The target is a carboxypeptidase-like regulatory domain-containing protein from Bacteroidales, and the sequence used may be only one domain of it. The binding site lies mostly on beta strands, with a few adjoining loop residues.

Target sequence: MKKCLLLLGAVIFLLSGCGTYNYDIFASVSGVITDAADGTPLENVSVTIIPGANSILTGADGKFNFSDLEEGQYTVSVQKSGYQSNRKTITAVSGETVNADITMAIIPTN

The starting design is a helical minibinder of 81 residues: SLRRAIIRQAYLERKERRRQNSEQNLEELAEYAERMIAQAADSEAKQRQYRQDLEEDQAEIRANYRKLLAQDYQEYLAALQ

Folding the sequences together gives this model.
């Protein structure tokens, strides 16, 4: 009886350990990629967040979001064919969404 | 006191997390830049730009790290009052 109660208590404690993860507060980074000349949203921009090196492509609205981040510094790098690459360094804060709007300029052609 | 020990431990833990984040960011950014340079094998101008961007970005990361440490220390001192 007493030993079974102690084992049950230990098991409950171990299962309750999962609850500590529910109190972690993650950061997010979001923004919109726009054309530097006219401010229009840019589709099919490859957006990479570093550290982590995850990449996404923007849709027609030019928006991106990275969630479930630990707080800290990040660099957001953007690439699109025909445009000059760009990047922006930000500090992500736990429980907040930090804005990282980035503009891209067309590579001049004749 | 227990309160001061809790405050000190929280400060030390945040300081270590910032150090780890700064190191990871510097390392992964360099790895990313090397991949971009390799993809630009046919353009010396792109390669030079990526190297310059890396140096500028790493300098900014280090400067922000120092700023964050200074801010953390001031918050720590305020919390001890």
């Amino acid at each position: 009886m007493k030993k079974c109660l102690l084992l049950l208590g230990a098991v409950i404690f171990l299962l309750s350990g999962c609850g500590t993860y529910n109190y972690d507060i993650f950061a997010s980074v979001s923004g919109v990629i726009t054309d530097a000349a006219d401010g229009t949203p840019l589709e099919n921009v490859s957006v990479t967040i570093i550290p982590g090196a995850n990449s996404i492509l923007t849709g027609a609205d030019g928006k991106f979001n990275f969630s479930d981040l630990e707080e800290g510094q990040y660099t957001v790098s953007v690439q699109k064919s025909g445009y000059q690459s760009n990047r922006k360094t930000i500090t992500a804060v736990s429980g907040e969404t930090v804005n990282a709007d980035i503009t891209m300029a067309i590579i001049p052609t004749n | 006191s227990l309160r001061r020990a809790i405050i000190r431990q929280a400060y030390l833990e945040r300081k270590e997390r910032r150090r780890q984040n700064s190191e990871q960011n510097l390392e992964e950014l360099a790895e990313y830049a090397e991949r971009m340079i390799a993809q630009a094998a046919d353009s010396e101008a792109k390669q030079r730009q990526y190297r310059q961007d890396l140096e500028e970005d790493q300098a900014e990361i280090r400067a922000n790290y120092r700023k964050l440490l200074a801010q953390d220390y001031q918050e720590y001192l305020a919390a001890l009052q």

Binder helix 1 lies against target I50, P51 and their neighbors, while helix 2 reaches target Q73, R87 and T89. All structures and binding outcomes described here come from computation, not from measurement. Each trial is compared with the working design, the best one found up to that point.

## Trial 1: D53->N

Binder D53, on helix 2, rests against target R87 and forms a salt bridge with it. With D53->N, predicted affinity decreases. The asparagine still touches R87, but offers a neutral hydrogen bond in place of the ion pair, which probably accounts for the loss. D53 stays.

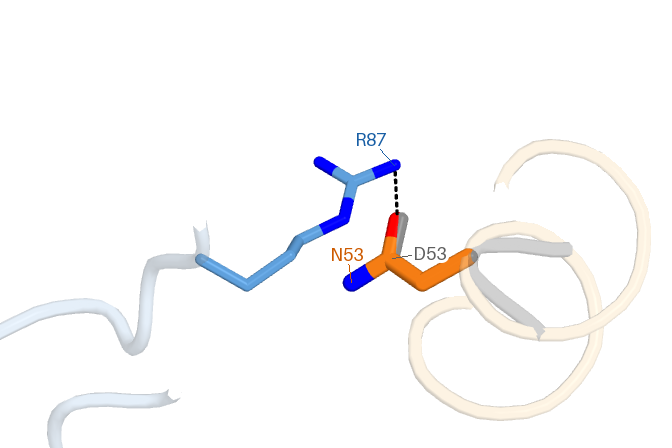
D53->N beside target R87, with the old binder laid onto the new pose; in the close-ups the old side chain is gray, the new one orange and target residues blue. Dashes in these pictures mark polar contacts in a single prediction; the description keeps to bonds found in a majority of the models.

## Trial 2: E28->G

On helix 1, binder E28 lies against target P51 and hydrogen-bonds to the backbone of G52. E28->G leaves predicted affinity about the same. Glycine gives up both interactions and only grazes target I50, so the glutamate seems to contribute little overall. The change is not adopted.

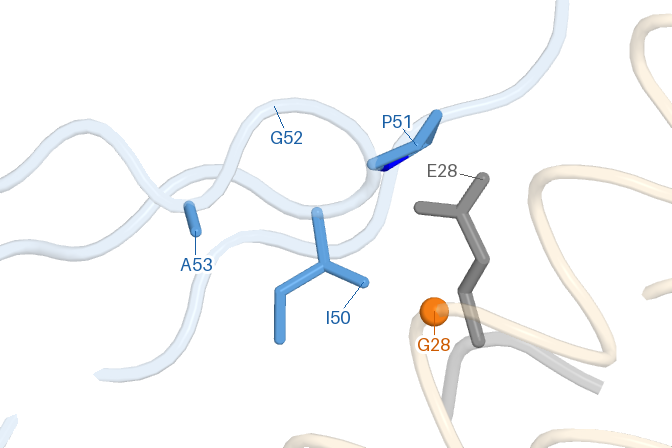
E28->G with target I50, P51, G52 and A53.

## Trial 3: Y50->H

Binder Y50, on helix 2, makes only light contact with target Q79 and S85. After Y50->H, the modelled interface deteriorates sharply. Histidine has no persistent target contact, and binder N64 loses its hydrogen bond to target Q73. The larger ring may help position the helix, since its direct contacts seem too slight to explain the result. Y50 is retained.

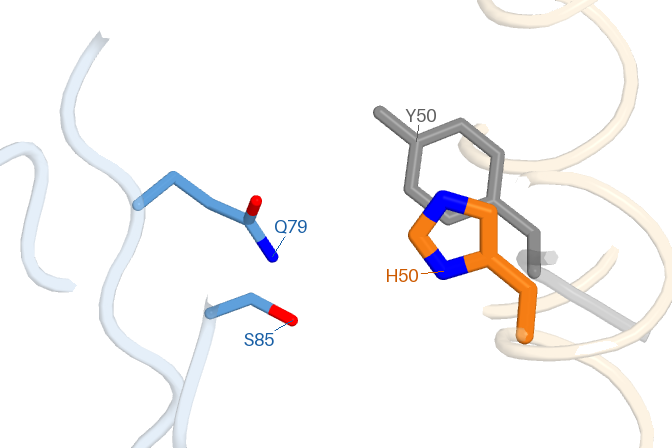
Y50->H near target Q79 and S85.

## Trial 4: R14->Q

Binder R14, on helix 1, forms a salt bridge with E71 in a target loop. R14->Q is computed to be strongly unfavorable. The shorter, uncharged glutamine makes no lasting contact with the target, suggesting that this version of the binder relies on the ion pair. Arginine remains.

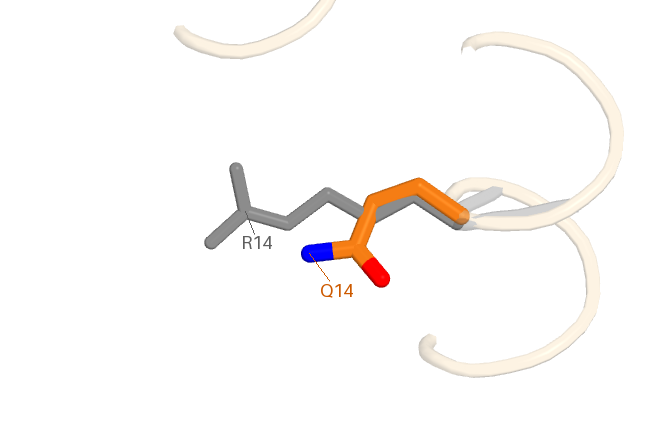
R14->Q, with the old binder laid onto the new pose and no target residue close enough to draw.

## Trial 5: M36->L

Binder M36, on helix 1, sits against target Q79. With M36->L, the modelled interface improves. Leucine only brushes Q79, so added contact does not explain the gain; its less flexible side chain may simply fit the binder's helices better. L36 enters the working design.

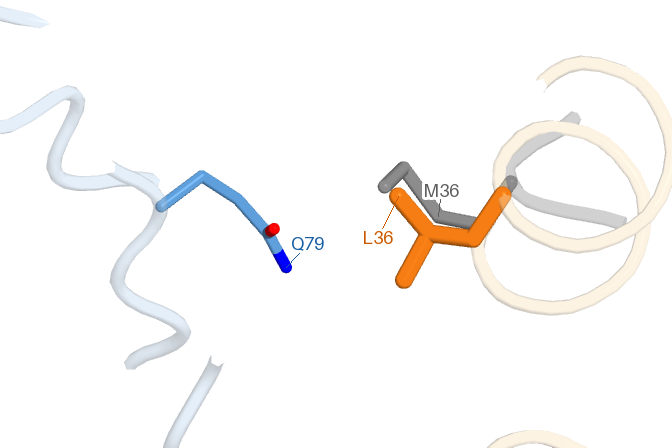
M36->L next to target Q79.

## Trial 6: Y32->I

The ring of binder Y32, on helix 1, covers target T48, I50 and S77, and the residue also hydrogen-bonds to S77. Predicted affinity decreases greatly with Y32->I. Isoleucine keeps only the I50 contact, and binder E60 comes away from target T89. This partly polar patch probably needs both the breadth of the ring and its hydroxyl. Y32 is kept.

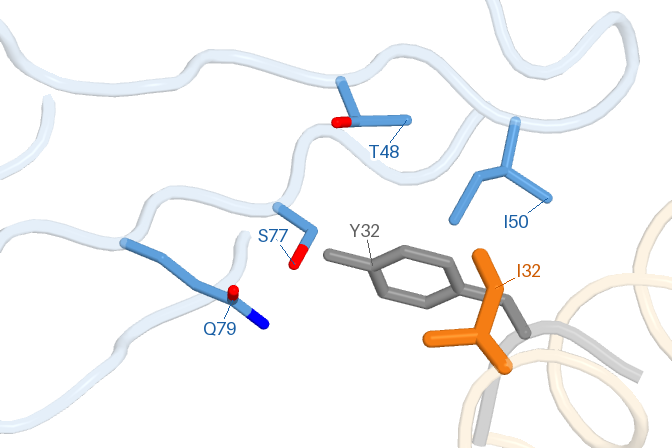
Y32->I with target T48, I50, S77 and Q79.

## Trial 7: E60->K

Binder E60, on helix 2, leans on target T89. The charge reversal E60->K is far inferior by the score. Lysine just skims target Q73 and T89. Elsewhere, binder R14 loses its salt bridge to E71, N21 its contact with G72, and I61 its backbone hydrogen bond to Q73. A positive charge may sit poorly near target R87, but the scattered losses suggest a wider disturbance. The change is discarded.

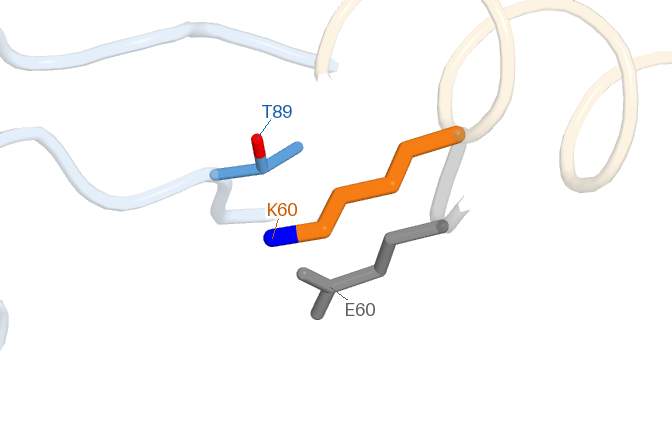
E60->K beside target T89.

## Trial 8: Q71->E

Binder Q71, on helix 2, has no regular contact with the target. Q71->E is computed to be roughly neutral. The glutamate also stays clear of the target, which is presumably why the added charge matters little. The working design keeps Q71.

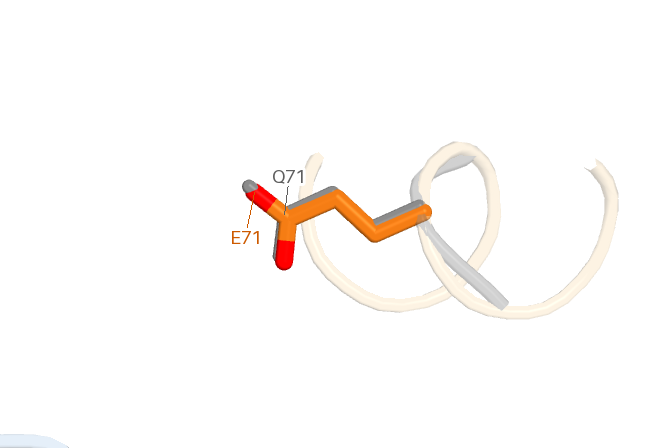
Q71->E on the binder, with no target residue near enough to draw.

## Trial 9: D53->E

D53->E lengthens the binder side chain paired with target R87 by one methylene, preserving its charge. The modelled interface deteriorates markedly. Both the contact and the salt bridge with R87 survive, but binder N64 switches its hydrogen bond from target Q73 to T91. The longer side chain may nudge helix 2 out of position; charge alone appears insufficient here. Aspartate stays.

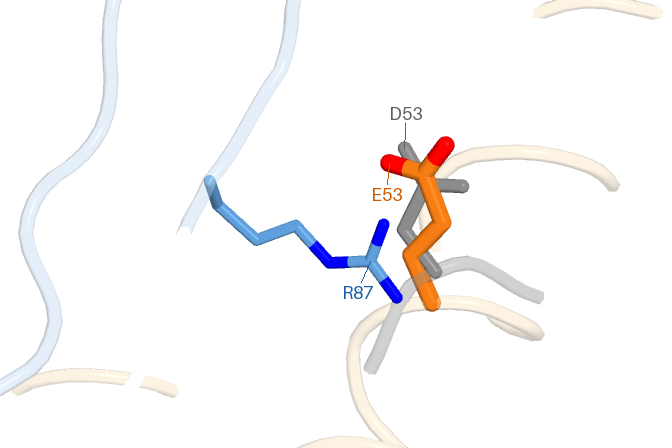
D53->E facing target R87.

## Trial 10: Y65->H

Binder Y65, on helix 2, lightly touches target Q73. Y65->H is computed to be highly unfavorable. The variant cannot be placed on the target with confidence, so its contacts are unknown. Tyrosine might support the binder's own structure, but its faint target contact does not explain the outcome. Y65 remains.

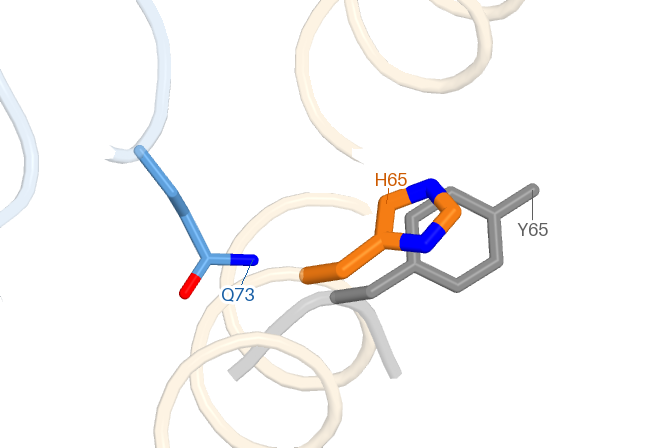
Y65->H near target Q73, with the variant laid onto the earlier design's pose.

## Trial 11: E60->G

E60->G removes the binder side chain that meets target T89. Predicted affinity decreases steeply. The binder shifts on the target, leaving glycine in marginal contact with Q73. Binder Y50 gains a hydrogen bond to target S85, but R14 loses E71, and N21 loses both G72 and its hydrogen bond to the Q73 backbone. Since lysine also disrupts distant contacts, glutamate probably helps maintain the overall pose, and glycine may additionally loosen the helix. E60 is retained.

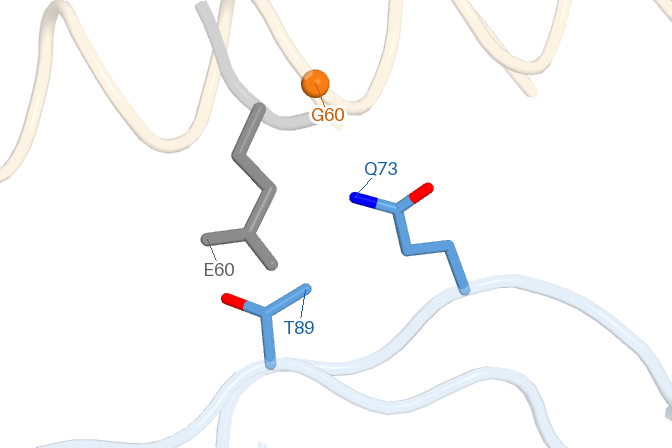
E60->G with target Q73 and T89.

## Trial 12: D53->G

D53->G strips away the binder carboxylate that pairs with target R87. This variant is much inferior by the score. Glycine scarcely reaches R87, and binder L68 loses a contact with target T91. Taken with asparagine and glutamate, the result suggests that both the charge and the length of aspartate matter. The working design is unchanged.

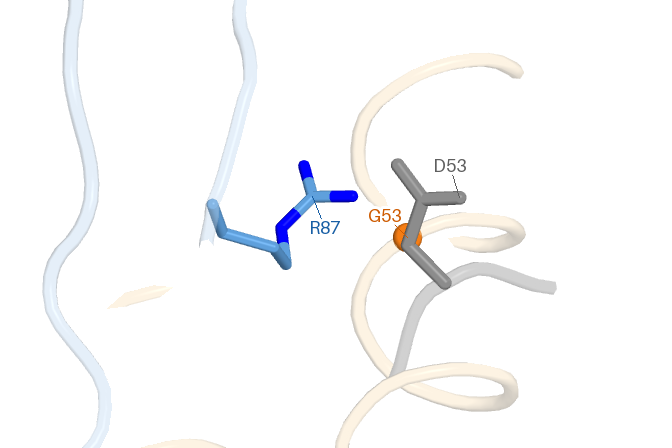
D53->G opposite target R87.

## Trial 13: N25->L

Binder N25, on helix 1, touches target P51 and hydrogen-bonds to the backbone of Q73. With N25->L, predicted affinity increases greatly. Leucine cannot make that hydrogen bond, but it nestles among target I50, P51, Q73 and Y74. Burying this largely nonpolar surface probably more than repays the lost bond. Binder E60 also loses its contact with target T89, so that contact alone is unlikely to explain the sensitivity of position 60. L25 joins L36 in the working design.

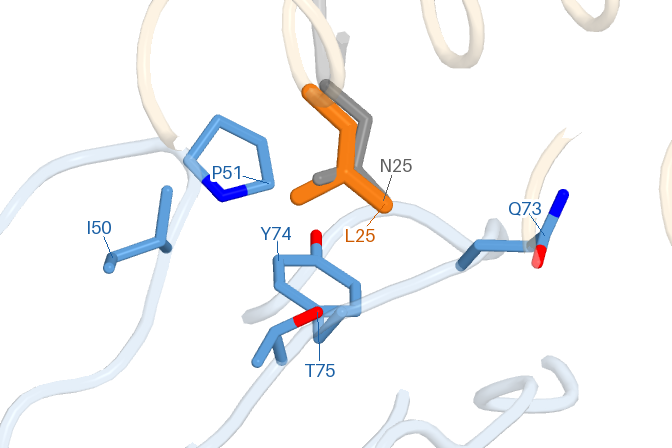
N25->L among target I50, P51, Q73, Y74 and T75.

## Trial 14: R14->T

Binder R14 still forms its salt bridge with target E71. After R14->T, the modelled interface is about as good as before. Threonine makes no sustained target contact, and binder L68 leaves target T91. Glutamine also lost the bridge, at great cost, so the ion pair cannot be a universal requirement. The leucines now present may compensate, although both the replacement and the background differ between the two trials. R14 stays.

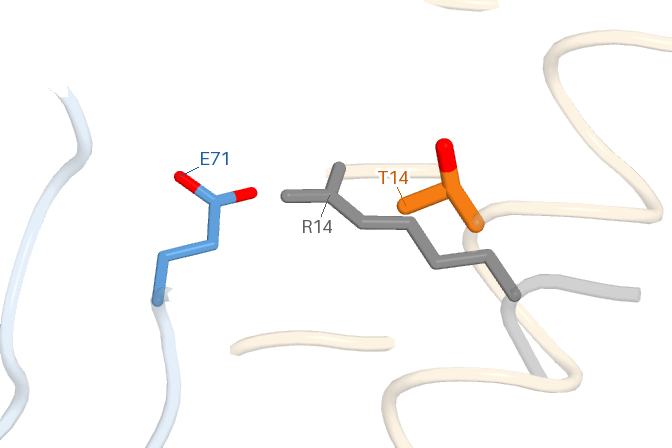
R14->T with target E71.

## Trial 15: D53->N

D53->N again neutralizes the binder's charge against target R87, this time with L25 and L36 present. Predicted affinity is essentially unchanged. As in trial 1, asparagine touches R87 and hydrogen-bonds to it. The same local chemistry now carries no clear penalty, perhaps because better packing along helix 1 reduces reliance on this salt bridge. The change is not carried forward.

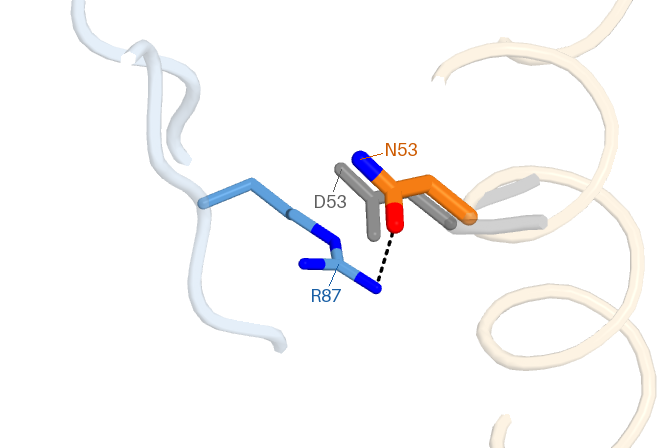
D53->N alongside target R87.

## Trial 16: L25->T

Binder L25 contacts target I50, P51, Q73 and Y74. L25->T is computed to be unfavorable. Threonine behaves like the original asparagine, touching P51 and hydrogen-bonding to the Q73 backbone without reaching I50 or Y74. Binder E60 regains target T89 and I61 settles against Q73, but these contacts apparently cannot make up for the lost nonpolar burial. L25 is kept.

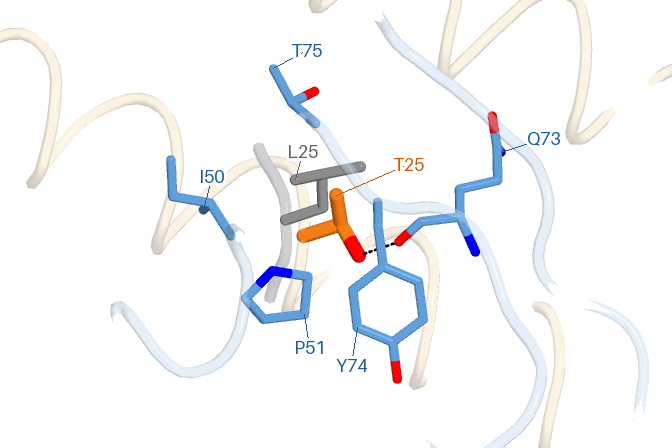
L25->T among target I50, P51, Q73, Y74 and T75.

## What the target wants from a binder

The best design overall carries N25->L/M36->L. It is far superior to the start by the score, and its interface is predicted with confidence.

Final sequence: SLRRAIIRQAYLERKERRRQNSEQLLEELAEYAERLIAQAADSEAKQRQYRQDLEEDQAEIRANYRKLLAQDYQEYLAALQ

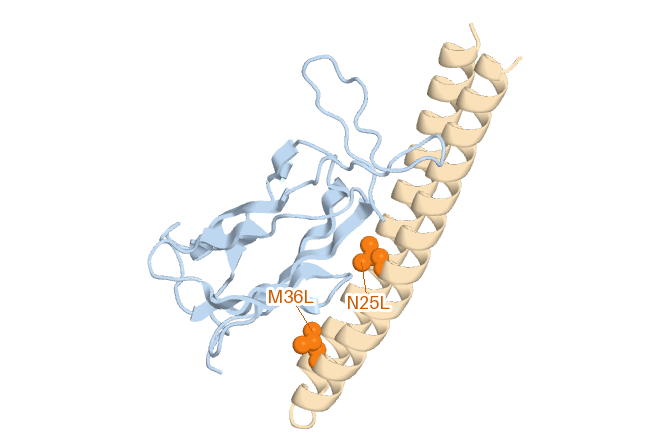
The whole final complex, with the target pale blue, the binder pale orange and the side chains that differ from the start as orange spheres.

On helix 1, the predictions favor a hydrophobic side chain at binder position 25 that spans target I50, P51, Q73 and Y74. Leucine does better there than asparagine or threonine, despite their hydrogen bond to the target backbone. They also favor tyrosine at 32, covering target T48, I50 and S77, and leucine over methionine at 36. Binder N21, Q24 and L29 extend this face but were not varied.

On helix 2, binder D53, E56 and D57 surround target R87 with negative charge, while I61 and N64 hydrogen-bond to target Q73 and L68 meets T91. The predictions favor a short acidic residue at 53, with asparagine tolerated once both leucines are present. Arginine at 14, paired with target E71, remains a reasonable choice, though threonine does about as well in the final background. Binder positions 28 and 71 tolerate the changes tried.

The predictions argue against small polar residues at binder position 25, isoleucine at 32, glutamate or glycine at 53, and lysine or glycine at 60, as well as glutamine at 14 in the starting background. They also disfavor histidine in place of binder Y50 or Y65, even though these tyrosines hardly meet the target.